The surface that this nanobody covers on the lactose-specific EIIA component of the Bacillota phosphotransferase system (PTS) is almost entirely helical. It has a hydrophobic patch of phenylalanine, methionine and isoleucine, next to a stretch where glycines leave the helix backbone exposed. Acidic and polar side chains and a pair of histidines lie around them.

Target sequence: MSQNISMEQIFTIIGLAGDAKSGFYQAFELIKNNEYEEAEKLIKEANETLTQAHRIQTELITLEAQGNKSEVGVILIHAQDHLMNAILTKELINHMISMQKQINELKK

Starting nanobody sequence: QLQLVESGGGLVQAGGSLRLSCTASGSWNVMGWFRQGPGKEREFVAVIIASDGFTYYVDSVKGRFTISRDNAKNTLYLQMNSLKSEDTAVYYCAAVAAVGRRNLYWGKGTRVTVSS

A model of the two together, with the target as the first chain:
Amino acid sequence: MSQNISMEQIFTIIGLAGDAKSGFYQAFELIKNNEYEEAEKLIKEANETLTQAHRIQTELITLEAQGNKSEVGVILIHAQDHLMNAILTKELINHMISMQKQINELKK
Amino acid sequence: QLQLVESGGGLVQAGGSLRLSCTASGSWNVMGWFRQGPGKEREFVAVIIASDGFTYYVDSVKGRFTISRDNAKNTLYLQMNSLKSEDTAVYYCAAVAAVGRRNLYWGKGTRVTVSS
């Protein structure tokens, strides 16, 4: 198993984490405009994307635990930051969406 | 589908410089360079992340190579200075698309030959 394969997976984690984060932000904007069905679709897609990123991270951690050395330790740490940031965004956006729905109802 | 087109390869003397370009057909979240030398596996060279501008280099090229981008042209650059014979390789541009299929996409490569 080559180091270049591990770096390709790290690229993918960063890309997927960024896409998921963007999806959660866009979903919140849709909720603000009472576009709930479209927002739910984006949330579902963002969650699937985040799950894919997490699976790749798990594979890389498993390979390292099995003694496969990686020369990209710093970039893996940075990819972890992107993934954790996307996970935090998911949690915060869920709360914000709940509050926004209450605001939307009060404005009716 | 994201398309990546590399250019800028060629023959250069040791100690010389080249600048590689990679033009992307669409938006990307992460982009970078890999290379494959004669008889070797493809190895990572450099990466740039769209969201925060983070760059990272393999140790063997730090201080000699600089990755950069021109967002108006949707083009990634690799400035290669102080070239060594060990830098001889086919250089591949790689990217993860921002939309659509989120696979890792590869260019066809551009050949760099560093003569002693």
């Amino acid at each position: 198993m080559s180091q270049n394969i591990s770096m390709e997976q790290i690229f993918t984690i960063i890309g997927l984490a960024g896409d998921a984060k963007s999806g959660f932000y866009q979903a919140f904007e849709l909720i603000k405009n009472n576009e709930y069905e479209e927002a739910e679709k984006l949330i579902k897609e963002a969650n699937e994307t985040l799950t894919q990123a997490h699976r790749i991270q798990t594979e890389l951690i498993t390979l390292e635990a099995q003694g496969n050395k990686s020369e990209v330790g710093v970039i893996l740490i940075h990819a972890q930051d992107h993934l954790m940031n996307a996970i935090l965004t998911k949690e915060l956006i869920n709360h914000m969406i709940s509050m926004q729905k209450q605001i939307n109802e009060l404005k009716k | 589908q994201l398309q990546l087109v590399e250019s800028g390869g060629g023959l250069v003397q040791a100690g010389g410089s080249l600048r590689l370009s990679c033009t992307a057909s669409g938006s990307w979240n992460v982009m970078g360079w890999f290379r494959q030398g004669p008889g070797k596996e493809r190895e990572f060279v450099a990466v740039i992340i769209a969201s925060d501008g983070f760059t990272y280099y393999v140790d063997s090229v730090k201080g000699r190579f600089t990755i950069s981008r021109d967002n108006a042209k949707n083009t990634l650059y690799l400035q290669m200075n102080s070239l060594k014979s060990e830098d001889t390789a086919v250089y591949y541009c790689a990217a993860v698309a921002a939309v659509g299929r989120r696979n890792l996409y590869w260019g066809k490569g551009t050949r760099v030959t560093v003569s002693s």

All structures and binding outcomes here are computed predictions, and none has been measured. Residues are numbered sequentially along each chain, not by an antibody scheme.

At the start, binder residues V30, F34, F44, V47, V96 and L104 surround target F11. Binder D52 hydrogen-bonds to target H78 and H82, and binder R102 forms a salt bridge with target D19. Each trial makes its swaps in the best binder so far, called the baseline.

## Trial 1: V30P/I49F/A50S

With V30P/I49F/A50S, predicted affinity falls sharply. In the baseline, V30 rests on target F11 and I49 on target I14, while A50 has no steady contact. The variant cannot be placed reliably on the target. Proline may distort the backbone, or phenylalanine may crowd the space beside I14.

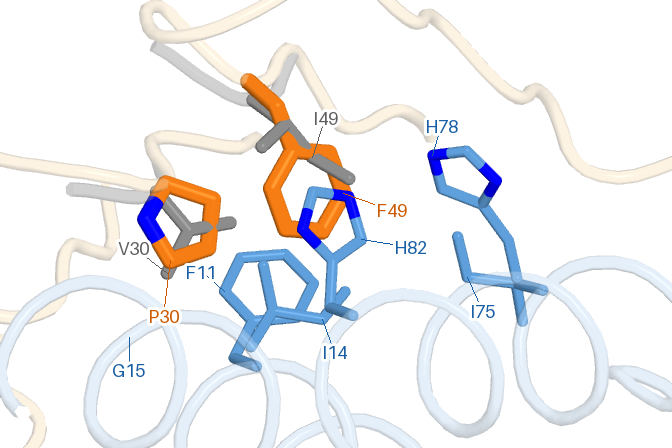
I49F and V30P, laid onto the earlier design's pose, with old side chains gray, new ones orange and target residues, including F11, I14 and H82, blue. Here and below, any dashes link polar atoms that lie close in one sampled model; some don't hold up in repeat predictions, and the text doesn't count them.

## Trial 2: V47Y/I49H

V47Y/I49H is inferior by the score. Aliphatic side chains that lie against target F11 and I14 become larger, more polar rings, and no dependable binding mode emerges. A poor fit on the hydrophobic patch is plausible, though either swap could be responsible.

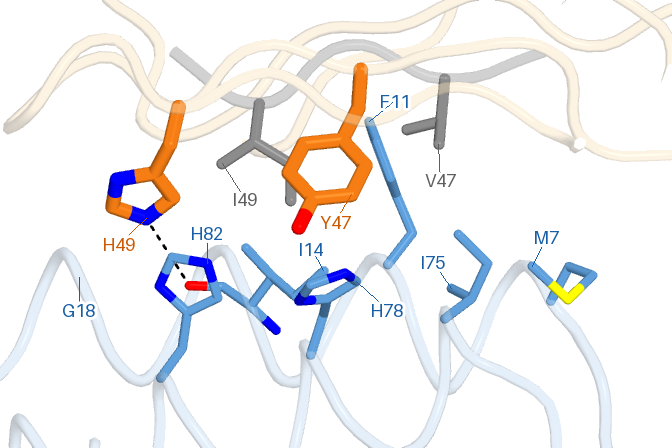
V47Y and I49H near target F11, I14, I75 and H78.

## Trial 3: M31A/V47M/A98H

M31A/V47M/A98H raises predicted affinity and becomes the baseline. M47 keeps valine's contact with target F11 and also reaches I75, as a long, flexible side chain can. H98 lies against target D19 and S22, where alanine only grazes D19. Position 31 stays marginal to F11. Either extended contact may explain the gain, which comes despite some reshuffling, including binder F44 leaving F11.

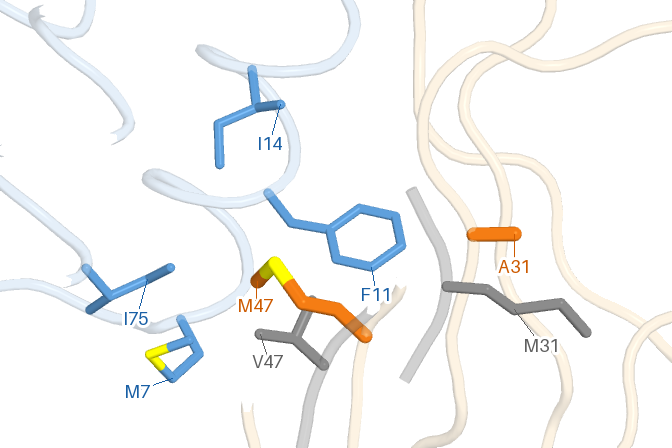
V47M and M31A with target M7, F11, I14 and I75.

## Trial 4: N29L/Y56F/N103R

Predicted affinity falls with N29L/Y56F/N103R. L29 still covers target G15 and G18, but its side chain cannot make asparagine's hydrogen bond to the G15 backbone. F56 keeps target I75 and loses M7, while R103 gives up a hydrogen bond to target Q52. The lost polar contacts are a likely cost.

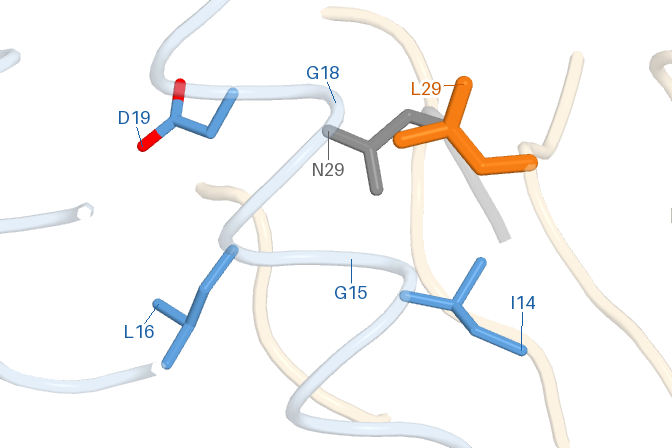
N29L beside target G15, G18 and D19.

## Trial 5: Y56F/A94Y/V96H

Y56F/A94Y/V96H is far inferior by the score. Baseline A94 and V96 both touch target F11, and Y56 touches target M7 and I75. The variant's placement is too uncertain to read contacts from, but larger rings at 94 and 96 probably take up room that F11 needs.

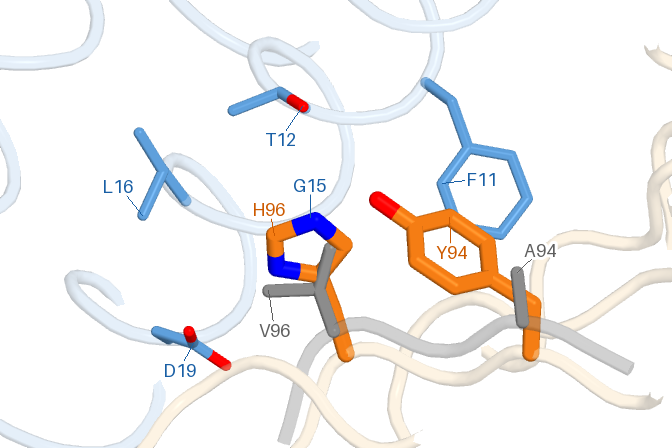
V96H and A94Y near target F11, G15 and L16.

## Trial 6: N29T/F54S

N29T/F54S leaves predicted affinity about level, and the baseline stays. T29 preserves the hydrogen bond to the target G15 backbone and adds contact with D19. S54 loses the ring's contacts with target I75 and H78, while binder Y56 shifts from target M7 to H78. Either F54 is dispensable here or the new contacts offset its loss.

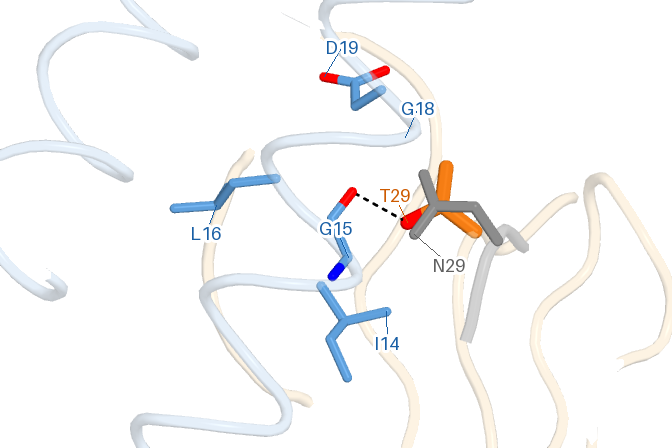
N29T beside target G15, G18 and D19.

## Trial 7: V99G/L104I

V99G/L104I is superior by the score and is carried forward. V99 has no steady partner, whereas the G99 backbone hydrogen-bonds to target D19, perhaps because glycine lets the loop bend closer. I104 keeps target F11 and adds E8. Nearby, binder H98 gains a hydrogen bond to target Q26 and binder R102 gains contact with target L16, suggesting that the whole loop settles differently.

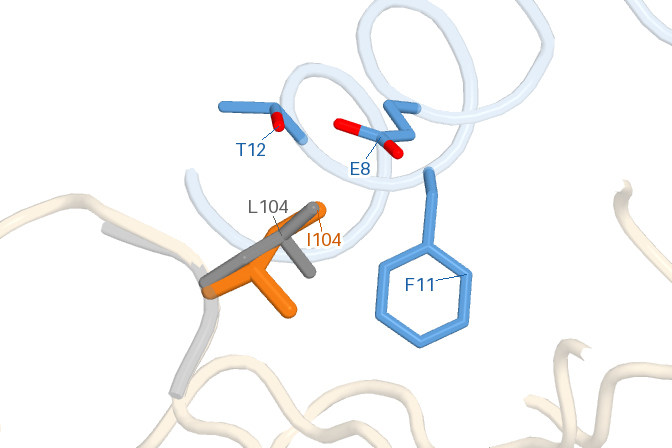
L104I with target E8, F11 and T12.

## Trial 8: F54I/A94L/R102Y

F54I/A94L/R102Y brings a large fall in predicted affinity. In the current baseline, R102 lies along target L16, forms a salt bridge with E48, and hydrogen-bonds to T49, Q52 and the E45 backbone. Tyrosine, lacking the charge, merely rests on L16 and D19. I54 largely withdraws from target I75 and H78, while L94 still meets F11. Loss of the arginine network is the likeliest cause.

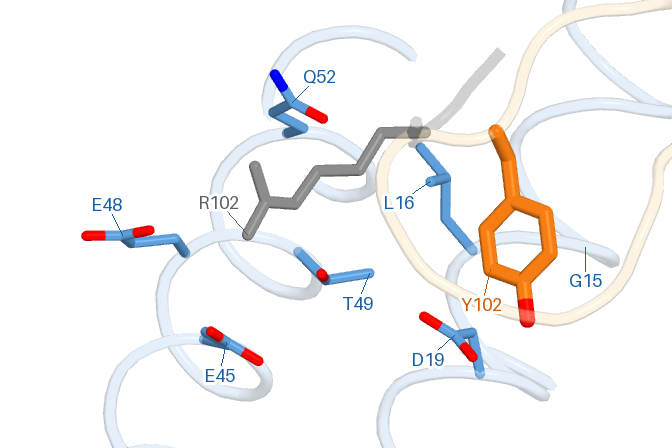
R102Y among target L16, D19, E48, T49 and Q52.

## Trial 9: D52H/F54N/R102N

By the score, D52H/F54N/R102N is far inferior. The short N102 only brushes target T12, L16 and Q52, and N54 scarcely reaches H78. H52 now leans on target H82, and binder R101 takes over the salt bridge to target E48. Restoring that charge pair apparently cannot make up for the other losses.

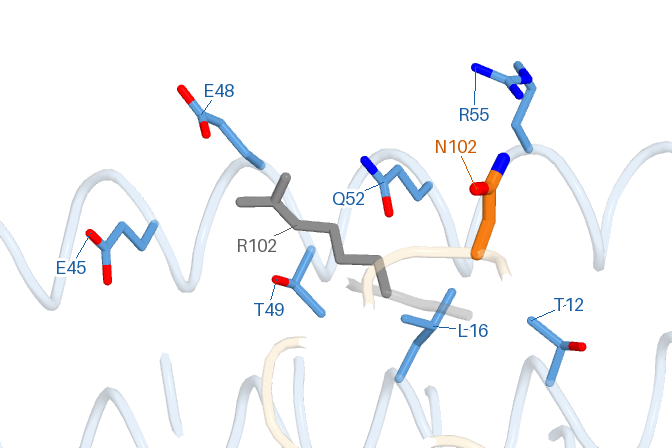
R102N among target T12, L16, E48 and Q52.

## Trial 10: G32S/F54Y/R102P

With G32S/F54Y/R102P, predicted affinity falls steeply. Y54 retains target I75 and H78, and S32 makes fuller contact with F11, but P102 keeps only a contact with target Q52. Since the ring at 54 survives this time, suspicion falls more heavily on losing arginine, although proline may also strain the loop.

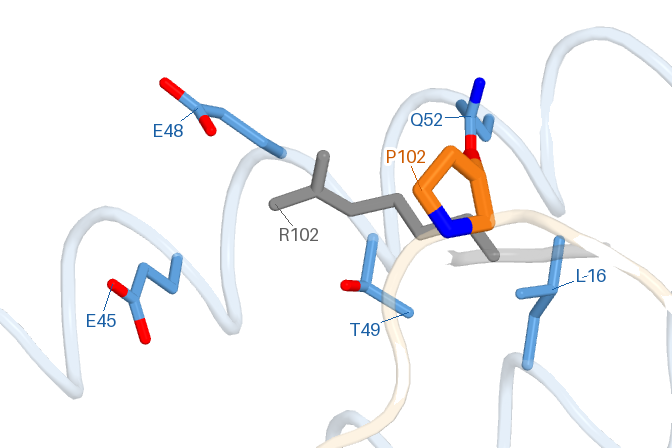
R102P with target L16, E45, E48, T49 and Q52.

## Trial 11: M47V/H98A/G99E

M47V/H98A/G99E proves far inferior by the score. Back at valine, position 47 touches target F11 but no longer I14 or I75. A98 loses the hydrogen bond to target Q26, and E99 loses the backbone bond to D19 while bringing a like charge near it. The result agrees with trial 3, but G99E prevents a clean test of the reversions.

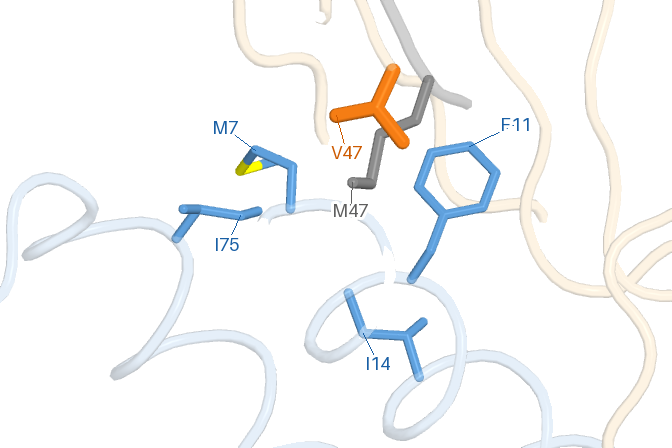
M47V with target M7, F11, I14 and I75.

## Trial 12: F54R/Y56L/H98F

Predicted affinity for F54R/Y56L/H98F falls far below the baseline. Both R54 and L56 lose target I75, and L56 also leaves M7, touching H78 instead. F98 covers target D19 and S22 but cannot hydrogen-bond to Q26. Removing both aromatic rings from I75 may matter, as may the missing bond.

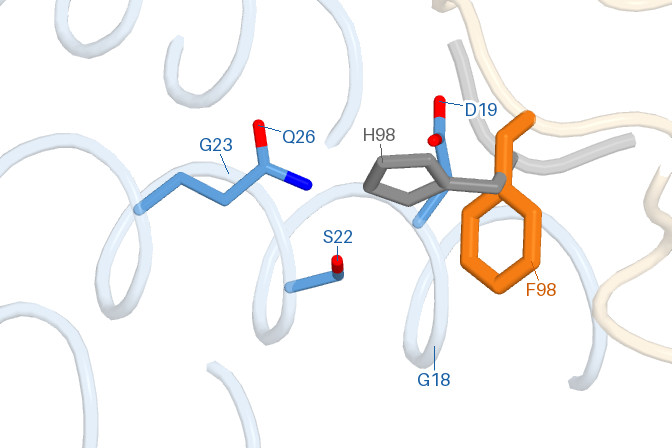
H98F near target D19, S22 and Q26.

## Trial 13: H98K/R102I

H98K/R102I is inferior by the score. K98 loses the bond to target Q26 and hardly engages D19, despite its opposite charge. I102 stays against target L16 and Q52 but makes none of arginine's polar bonds, which suggests that nonpolar contact is an incomplete substitute.

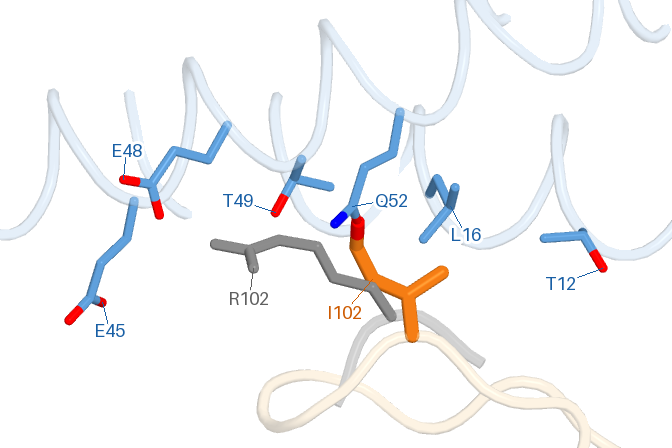
R102I among target L16, E48, T49 and Q52.

## Trial 14: N29R/V30E/Y56F

After N29R/V30E/Y56F, predicted affinity falls heavily, and the modelled complex is unreliable. Baseline V30 sits on target F11, I14 and G15, where glutamate would probably bury an unpaired charge. Arginine may also be too bulky for the close approach of position 29 to target G15 and G18. The part played by Y56F remains unresolved.

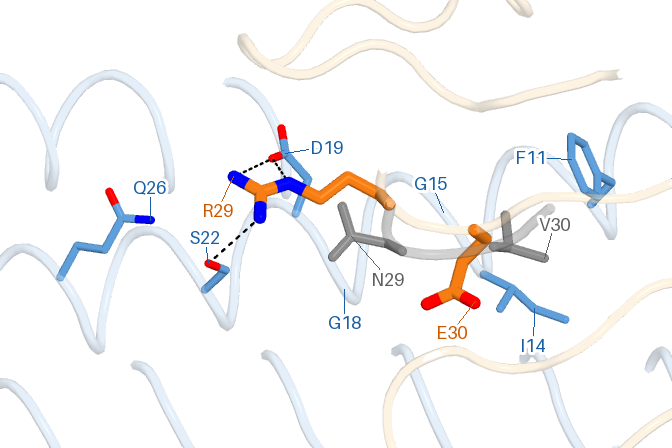
N29R and V30E near target F11, I14, G15 and G18.

## Trial 15: V30K/I49T

V30K/I49T is greatly inferior by the score, with no trustworthy placement on the target. Lysine brings the opposite charge to the same nonpolar site, and threonine shortens a side chain that touches target I14 and H82. Proline, glutamate and lysine at 30 all accompany large losses, suggesting a need for valine's hydrophobic fit, though none is tested alone.

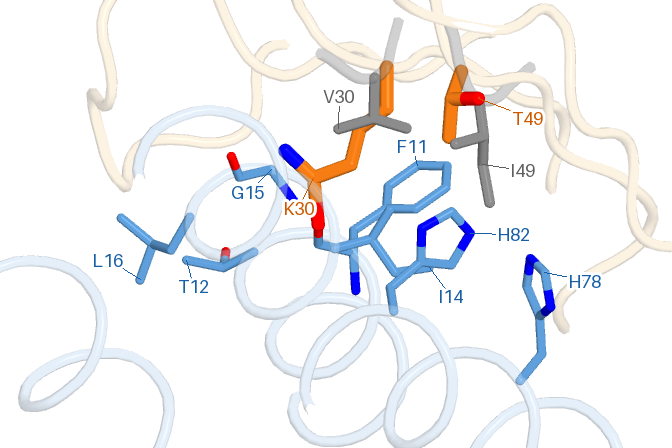
V30K and I49T near target F11, I14, G15 and H82.

## Trial 16: A50G/A97S/G99D

With A50G/A97S/G99D, predicted affinity falls. Position 50 still has no steady contact, and 97 still only skims target D19. D99 loses the backbone hydrogen bond to D19, as E99 does, and binder H98 loses target Q26. Charge repulsion or reduced backbone freedom could account for this.

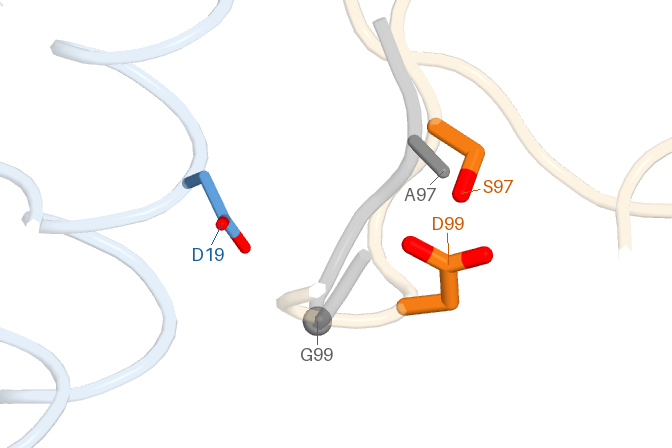
G99D and A97S beside target D19.

## Trial 17: N29S/I49E/N103D

With N29S/I49E/N103D, predicted affinity rises, and the variant becomes the baseline. E49 keeps isoleucine's contacts with target I14 and H82 and adds hydrogen bonds to H78 and H82. Glutamate plausibly suits this boundary because its carbon chain can lie on I14 while its carboxylate finds the histidines. S29 hydrogen-bonds to the target G15 backbone, which N29 no longer does in the preceding baseline. D103 only grazes target T12 and L16, and binder H98 loses its bond to Q26. No single swap can take the credit.

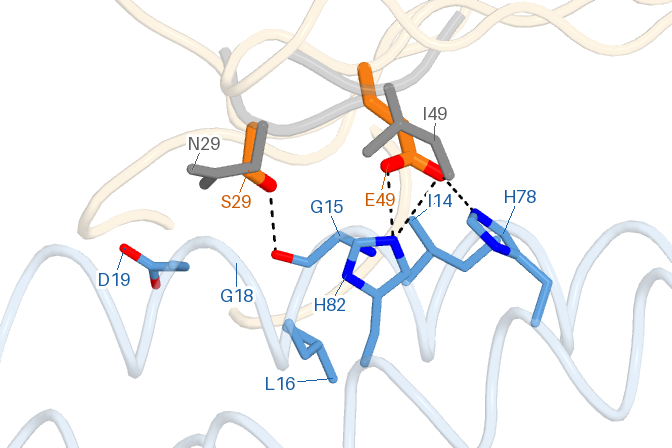
N29S and I49E with target I14, G15, H78 and H82.

## What the target favors

The best design carries the swaps of trials 3, 7 and 17, N29S/M31A/V47M/I49E/A98H/G99 from V99G/N103D/L104I. It is far superior to the start by the score, and its interface is predicted with confidence.

Final nanobody sequence: QLQLVESGGGLVQAGGSLRLSCTASGSWSVAGWFRQGPGKEREFVAMIEASDGFTYYVDSVKGRFTISRDNAKNTLYLQMNSLKSEDTAVYYCAAVAHGGRRDIYWGKGTRVTVSS

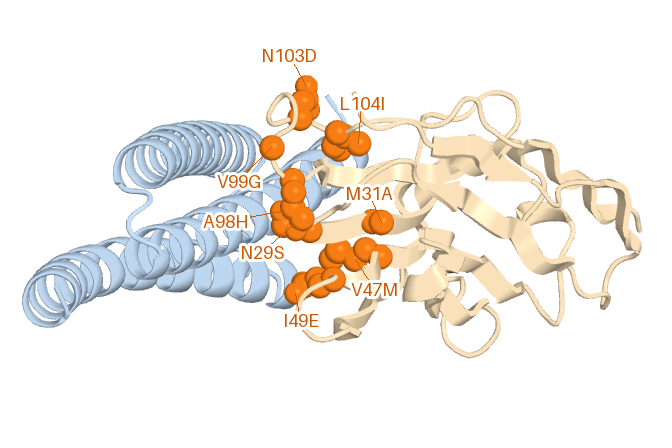
The whole final complex, with the target pale blue, the binder pale orange and side chains that differ from the start as orange spheres.

The predictions favor a close hydrophobic fit around target F11, supplied by binder V30, F34, M47, A94, V96 and I104. Methionine at 47 extends that fit to target I14 and I75. Binder F54 and Y56 also cover I75, although the ring at 54 is lost in one trial without evident cost.

Around this core, they favor polar groups with specific partners: a small hydrogen-bonding residue at 29 for the target G15 backbone, glutamate at 49 for target H78 and H82, and histidine at 98 with glycine at 99 for target D19. Arginine at 102 reaches target E45, E48 and T49, and every variant without it has lower predicted affinity.

The predictions disfavor charge or proline at 30, large rings at 94 and 96, acidic residues at 99, and removing both rings at 54 and 56. Because every trial combines swaps, each of these preferences is an inference from the pattern of results.